The target is a bacterial DUF2795 domain-containing protein.

Target sequence: MSDELLDQAMLFEVVENQLADNYPKQVTETLMRLRMTGHSREEAIELIACALAPEMIDVIEHQQSFNLDRYAGHLAQLPETPWLTDEE

Starting nanobody sequence: QVQLQESGGGLVQAGGSLRLSCAASGSLSSINIMGWYRQAPGKQRELVAAILSGGTTLYANSVKGRFTISRDNAANTVYLQMNSLKPEDTAVYYCNVQPLVGSEDGDGYWGQGTQVTVSS

Predicted complex (target, then binder):
Amino acid sequence: MSDELLDQAMLFEVVENQLADNYPKQVTETLMRLRMTGHSREEAIELIACALAPEMIDVIEHQQSFNLDRYAGHLAQLPETPWLTDEE
Amino acid sequence: QVQLQESGGGLVQAGGSLRLSCAASGSLSSINIMGWYRQAPGKQRELVAAILSGGTTLYANSVKGRFTISRDNAANTVYLQMNSLKPEDTAVYYCNVQPLVGSEDGDGYWGQGTQVTVSS
């Protein structure tokens, strides 16, 4: 059951701001790819948010810098989200 | 480079209010998160509240309903309104600003800390 309500709103705002700024470019490129392969904009934003989440957790909860290289690597794997395995 | 100037701390009786301010000077990416963390003696630094450049907020459960974070993007300033203060809120409060653009900008920026002391 989802319990990360405030985190989802923050993730969506960051994704929309990245799209509006066209930076990092990998976000816009990923949105276009997901849309072209059958995902709605809303689904694509949700998938991109899944890639963003580890970075935001590191920044907010672990007080670390934003890691663009890891974010971009996760974006390239979408719609697969292997970094979000539930038990391992 | 970004410089942070914190203000607004002090001594207050339980049930009282304080307002913290943190002004950022220098160049800051348009996508950033500003927030407040606190550290009591012998404890780890913990998140209090954070706010994105677009206004979405996040609060620690211990402060929800009592603290309000806001920001003035024109002044690059973040505020923490602390109401209904409790002795458990006693800590050094640190302003934090994190660019969300990549590791080349380096680590985030931290204020020097401002003491908040809540007496019973």

All structures and outcomes described here are computed predictions, and none has been checked by experiment.

The first mutant changes T to S at position 56, in the binder's CDR2 (numbering runs sequentially along each chain, with no antibody scheme). In the starting design, which serves as the reference, T56 rests against target A9 and M10 and hydrogen bonds to target E13 through both backbone and side chain. Predicted binding is about the same, and the edit is not kept. Serine preserves the bonds to E13 and the contact with M10, but no longer reaches A9, and binder I33 loses touch with M10. The shared hydroxyl seems to be enough in this setting.

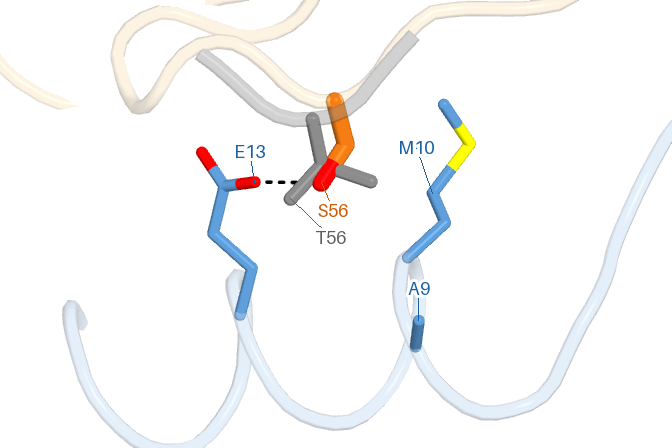
T to S at position 56, with the old side chain in gray, the new one in orange, and target A9, M10 and E13 in blue. These views use one predicted model apiece and draw its polar contacts as dashes; a bond that most other predictions lack is treated as absent in the text.

The next edit is Q to R at position 98 in CDR3, where the glutamine lies against target V59. This is predicted to diminish binding sharply. The mutant cannot be placed reliably on the target, so there are no contacts to explain why arginine fares so poorly in the starting design.

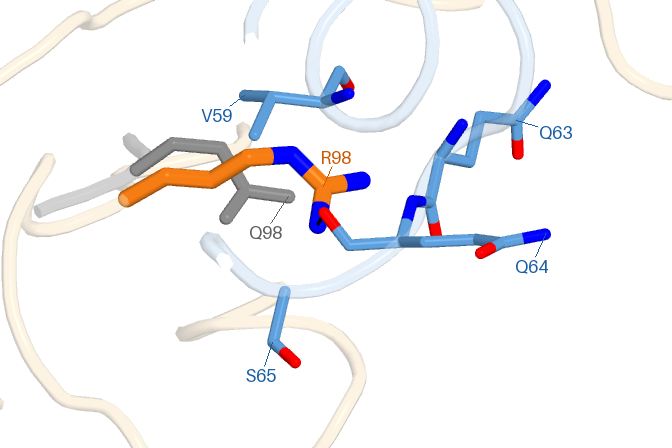
Q to R at position 98, shown with target V59, Q63, Q64 and S65.

Another mutant replaces that same glutamine beside target V59, with Q to F at position 98. Binding is predicted to stay roughly level, and the reference stands. The ring keeps the V59 contact and extends over target Q63, Q64 and S65. There appears to be room for a large side chain, although covering more of this polar loop brings no clear gain.

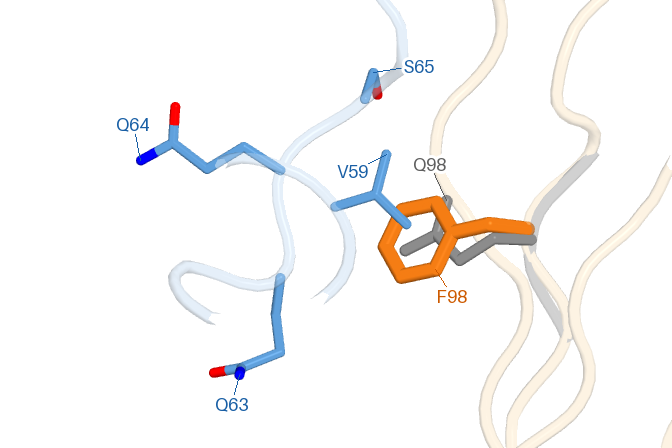
Q to F at position 98, shown with target V59, Q63, Q64 and S65.

Two earlier edits are then combined: T to S at position 56, where the threonine contacts target A9, M10 and E13, and Q to R at position 98, where the glutamine contacts target V59. The pair is predicted to diminish binding greatly, and no dependable complex emerges. The result resembles that of the arginine alone, with no sign that serine compensates.

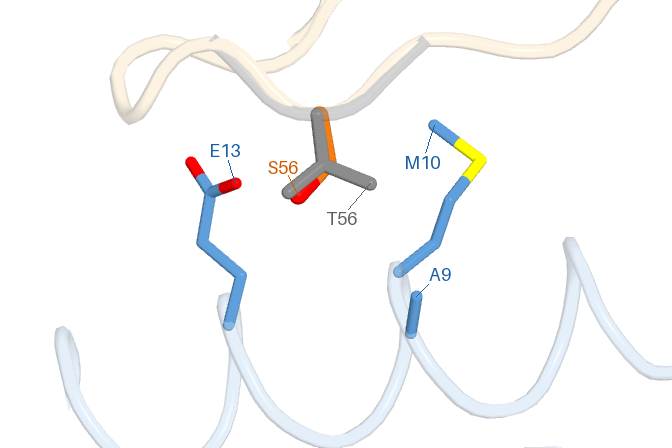
T to S at position 56 near target A9, M10 and E13, with the mutant laid onto the reference pose.

In CDR2, S to T at position 53 adds a methyl group to a residue that only grazes target E13 and N17. The edit is predicted to diminish binding steeply, and leaves the binder's placement uncertain. Branching next to the backbone may disturb this turn of the loop, though no contacts are available to confirm it.

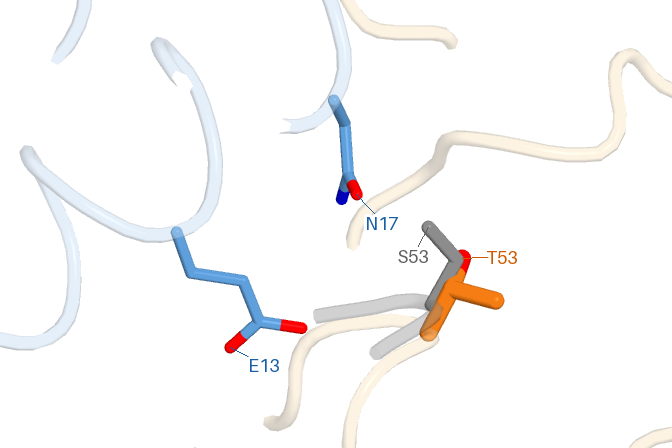
S to T at position 53, beside target E13 and N17.

The following mutant pairs G to N at position 54 with P to K at position 99. The backbone of binder G54 hydrogen bonds to target E13, while binder P99 in CDR3 just brushes target F66. Together they are predicted to diminish binding severely, with no trustworthy bound structure. Glycine permits unusual backbone angles and proline restricts them, so either replacement could reshape its loop.

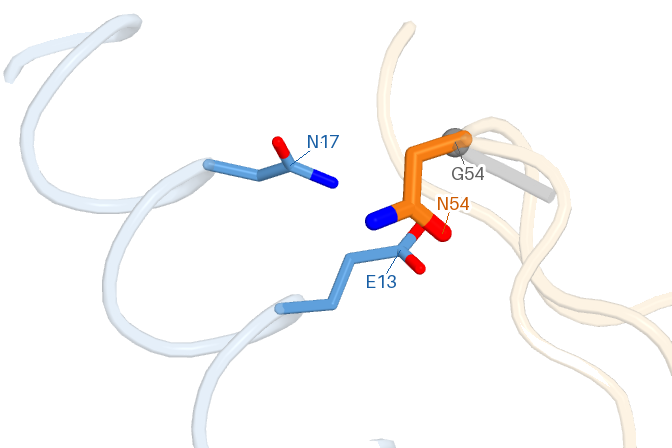
G to N at position 54 near target E13 and N17, with the mutant superimposed on the reference pose.

Next come G to L at position 55 and L to M at position 58, both in CDR2. The glycine makes only glancing contact with target E13, and the leucine sits against target M10 and I60. This mutant is predicted to diminish binding, and its position on the target is unresolved. Either a less accommodating turn or altered hydrophobic packing could be responsible, and this pair alone cannot distinguish them.

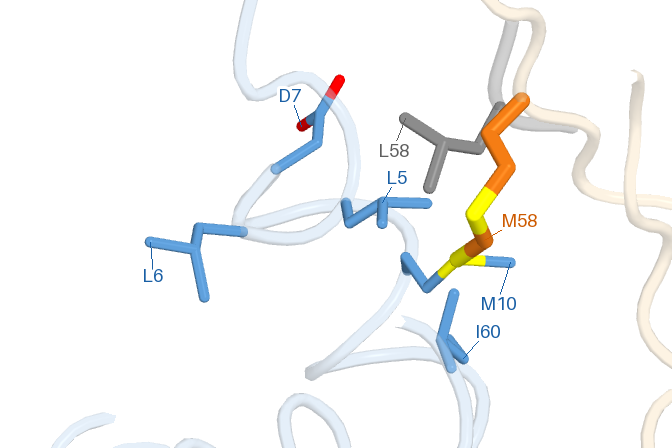
L to M at position 58, shown with target L5, L6, D7, M10 and I60.

S to N at position 53 and G to Y at position 54 alter neighboring binder residues. In the reference, the serine lies at the fringe of target E13 and N17, and the glycine backbone bonds to E13. The combination is predicted to diminish binding. No reliable pose is found; a plausible cause is distortion of the turn that presents the binder's backbone to E13, but neither edit can be singled out.

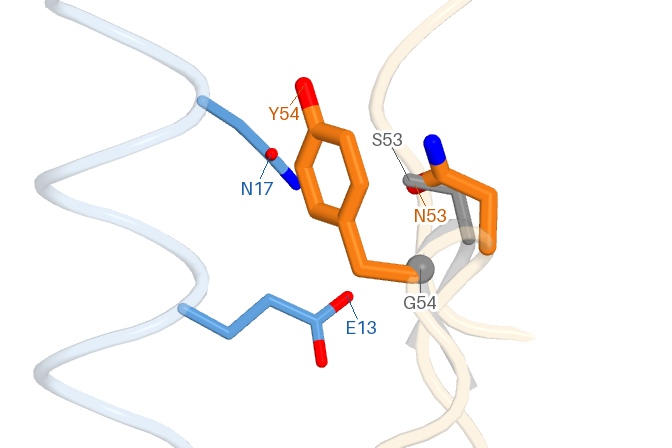
S to N at position 53 and G to Y at position 54, overlaid on the reference pose beside target E13 and N17.

Another pair is S to D at position 30 in CDR1 and S to H at position 53. Binder S30 hydrogen bonds to target D21, whereas S53 scarcely meets target E13 and N17. These edits are predicted to diminish binding by a wide margin, and the mutant has no well-defined placement. An aspartate facing D21 would bring like charges together, which is a reasonable suspicion, although the histidine may also contribute.

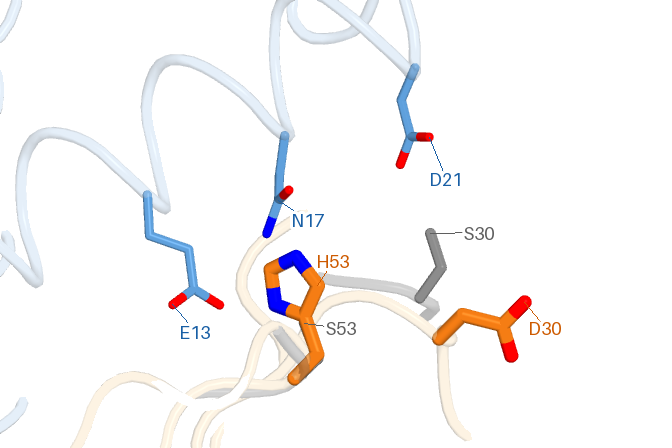
S to D at position 30 and S to H at position 53, laid onto the reference pose with target E13, N17 and D21.

L to M at position 58 now appears by itself, replacing the leucine that contacts target M10 and I60. Predicted binding is essentially unchanged, so leucine stays. Methionine holds both contacts and also reaches target L5 and L6, while binder L100 loses its contact with target F66. Either hydrophobic side chain seems to serve, which points to the edit at position 55 as the likelier liability in the earlier pair.

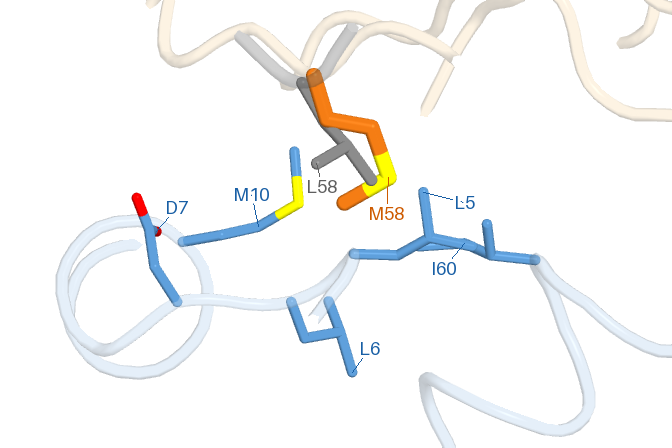
L to M at position 58 as a single edit, among target L5, L6, D7, M10 and I60.

The edit L to I at position 52 concerns a CDR2 side chain nestled against M10, E13 and V14 on a target helix. It is predicted to diminish binding, and the resulting complex is too uncertain to read. Since the two residues are equal in size and similarly hydrophobic, shape probably matters here: isoleucine branches closer to the backbone and may fit the helix less well.

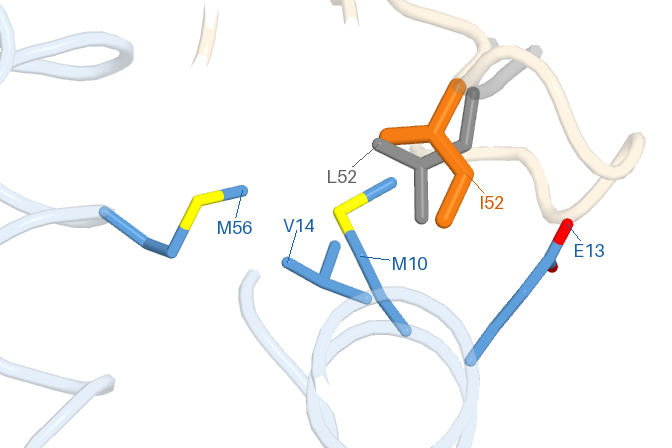
L to I at position 52, shown with target M10, E13, V14 and M56.

G to I at position 55 puts a branched side chain on a binder residue that hardly touches target E13. This is predicted to diminish binding strongly, with no credible docked structure. Together with the earlier mutant carrying leucine here, it suggests that the turn needs glycine's flexibility or small size, however little the residue contacts the target.

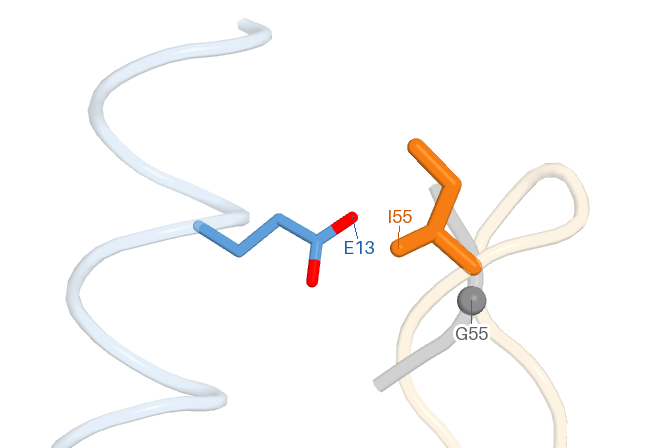
G to I at position 55, next to target E13.

In CDR3, D to E at position 107 lengthens an acidic residue that skims target S65. The edit is predicted to leave binding much as it is and is not carried forward. Glutamate remains just as marginal to S65, and the backbone hydrogen bond from binder V101 to target Y23 disappears. Keeping the same charge at the edge of the interface apparently matters little.

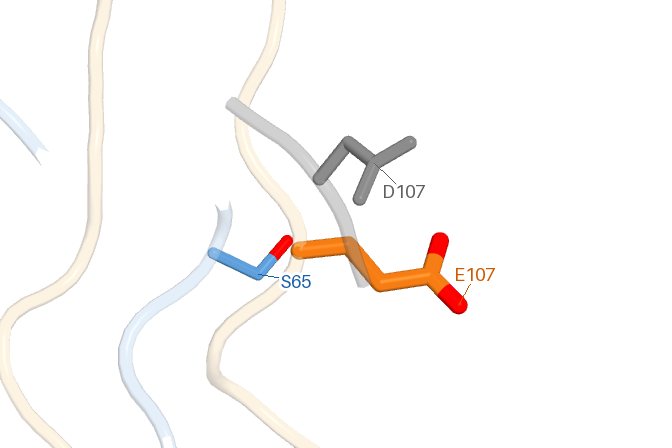
D to E at position 107, next to target S65.

A further mutant replaces two binder glycines, with G to A at position 54 and G to D at position 102. The first bonds to target E13 through its backbone, and the second lightly touches target F66 and L68. The edits are predicted to diminish binding heavily, and no bound arrangement can be trusted. Alanine might strain the CDR2 turn, or aspartate might sit poorly beside those hydrophobic target residues; their effects are not separated.

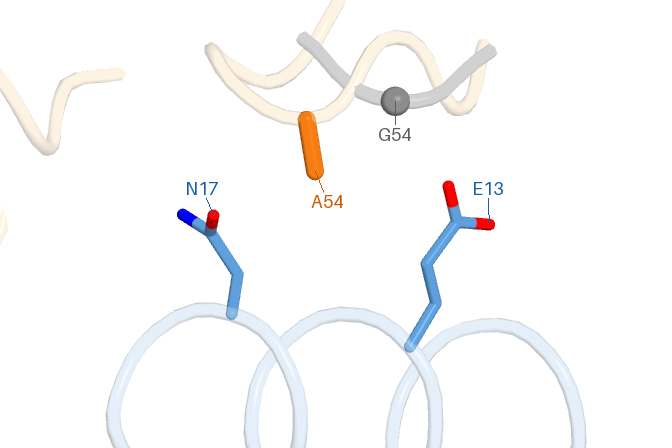
G to A at position 54, beside target E13 and N17.

S to R at position 53 is next combined with Q to R at position 98. The serine is barely within reach of target E13 and N17, and the glutamine leans on target V59. This mutant is predicted to boost binding greatly and becomes the reference, with both edits carried forward.

Binder R53 lies along target N17 and forms a salt bridge with target D21. Binder R98 contacts target V59 and Q64 and hydrogen bonds to the backbone of target Q63 and Q64, while binder L100 gains a contact with target V14. Arginine's reach and positive charge suit both an acidic side chain and exposed backbone carbonyls. Yet R98 alone is strongly unfavorable, and R53 has not been tried alone, so the gain belongs to the pair. One possibility is that the salt bridge steadies a pose in which R98 can find its partners.

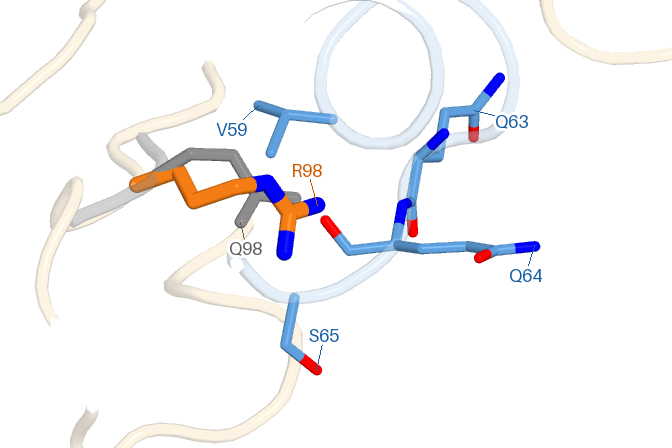
Q to R at position 98 in the double mutant, shown with target V59, Q63, Q64 and S65.

On this new reference, T to L at position 57 changes a CDR2 residue in only faint contact with target M10. The edit is predicted to diminish binding and is dropped. Leucine engages M10 no more than threonine does, and binder R98 loses its packing against target Q64. The cost may be indirect, through a small shift in how the binder sits.

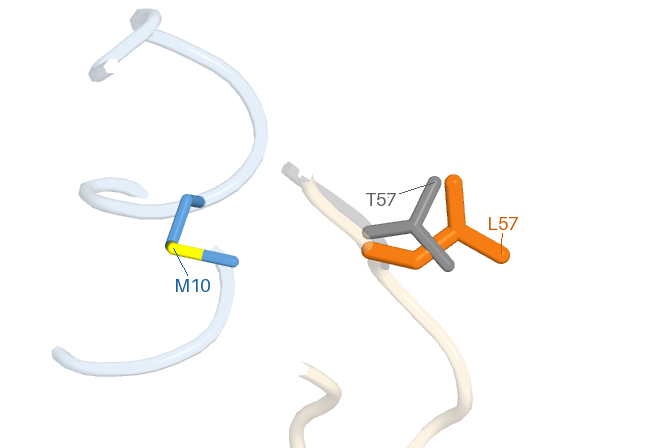
T to L at position 57, near target M10.

R to Y at position 98 replaces the arginine that contacts target V59 and Q64 and bonds to the backbone of Q63 and Q64. This is predicted to diminish binding, so arginine remains. Tyrosine keeps the V59 contact and the bond to Q64, but not the bond to Q63. Binder R45 and V101 gain contacts with target Q63 and F66, respectively, while binder S30 loses its bond to target D21 and binder I31 parts from target Q18 and D21. The ring seems to fit, as phenylalanine does, but may tilt the binder at the expense of CDR1.

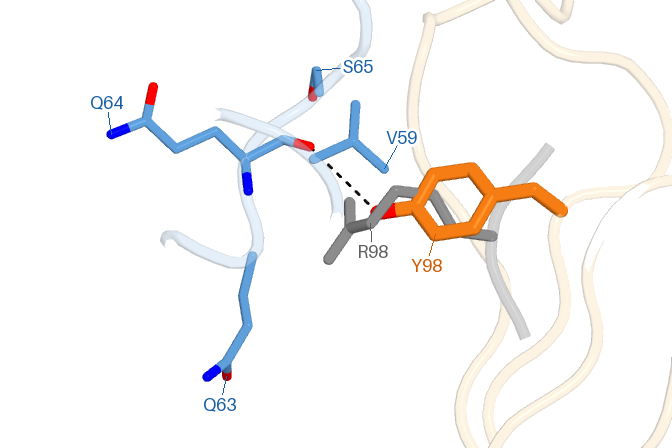
R to Y at position 98, shown with target V59, Q63, Q64 and S65.

T to S at position 56 returns, now with both arginines present. Here the threonine packs against target A9, M10 and E13, and bonds to E13 through backbone and side chain. This time the edit is predicted to diminish binding sharply. Serine retains the hydrogen bonds and loses only the A9 contact, which it also loses in the starting design at no evident cost. The contacts therefore do not explain the size of the drop. An edit that is neutral on one reference needs checking again on another.

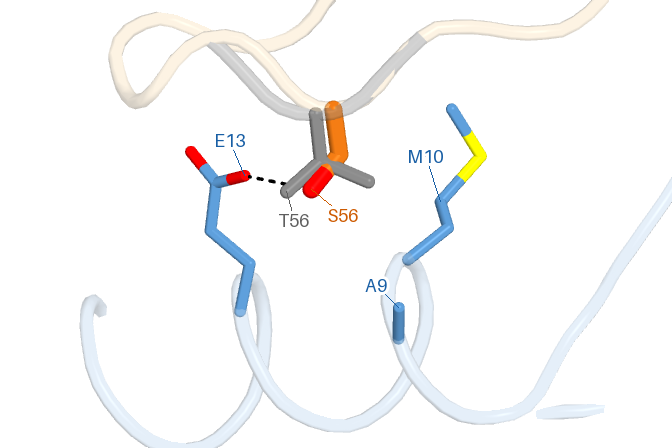
T to S at position 56 in the design carrying both arginines, with target A9, M10 and E13.

In CDR1, I to L at position 31 rearranges a side chain that sits against target N17, Q18 and D21. The edit is predicted to boost binding, and the mutant becomes the reference. Leucine keeps those contacts and adds target Y23. Moving the branch farther from the backbone probably lets it meet the aromatic ring without leaving the helix.

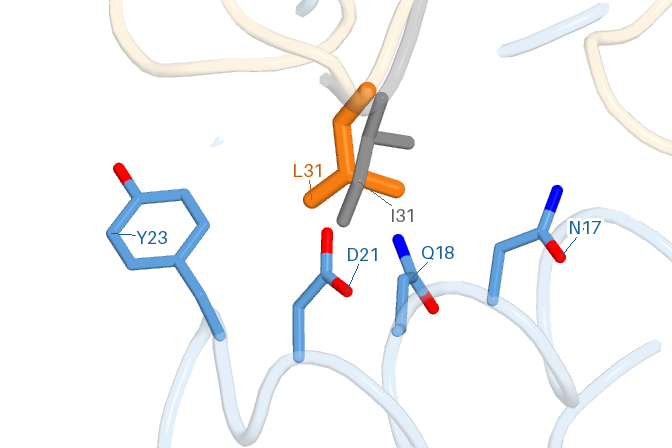
I to L at position 31, shown with target N17, Q18, D21 and Y23.

The best design overall carries I to L at position 31, S to R at position 53 and Q to R at position 98. Together these edits are predicted to boost binding greatly over the starting design, and the interface is modelled with confidence.

Final sequence: QVQLQESGGGLVQAGGSLRLSCAASGSLSSLNIMGWYRQAPGKQRELVAAILRGGTTLYANSVKGRFTISRDNAANTVYLQMNSLKPEDTAVYYCNVRPLVGSEDGDGYWGQGTQVTVSS

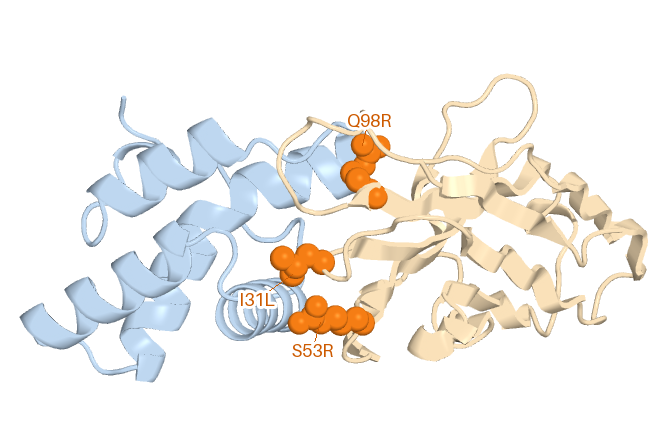
The whole final complex, with the target in pale blue, the binder in pale orange and the side chains that differ from the start as orange spheres.

The predictions favor a binder that covers the target's hydrophobic residues and supplies polar partners around them. Binder I33, L47, L52 and L58 between them cover target M10, V14 and I60, while binder L100 spans target V14, M56, V59 and F66. Leucine is preferred to isoleucine at binder positions 31 and 52, and position 58 accepts leucine or methionine in the starting design. Framework Y37 and W110 meet target Q63, with Y37 also bonding to the backbone of I60. Target Y23 is held by binder L31, V101 and the backbone of G102. Several of these positions are never edited, so their roles rest on modelled contacts alone.

On the polar side, the predictions favor hydrogen bond donors and positive charge facing the target's acidic helix: binder G54 and T56 for target E13, and binder S30 and R53 for target D21. Arginine at binder position 98 engages the backbone of the target loop at Q63 and Q64, and is best kept together with R53. The predictions argue against introducing R98 alone, trimming T56 to serine once both arginines are present, or placing threonine at binder position 53, a bulky residue at 55 or leucine at 57. Replacing binder G54, P99 or G102 and putting an acid at position 30 also look risky, although that evidence comes only from paired edits.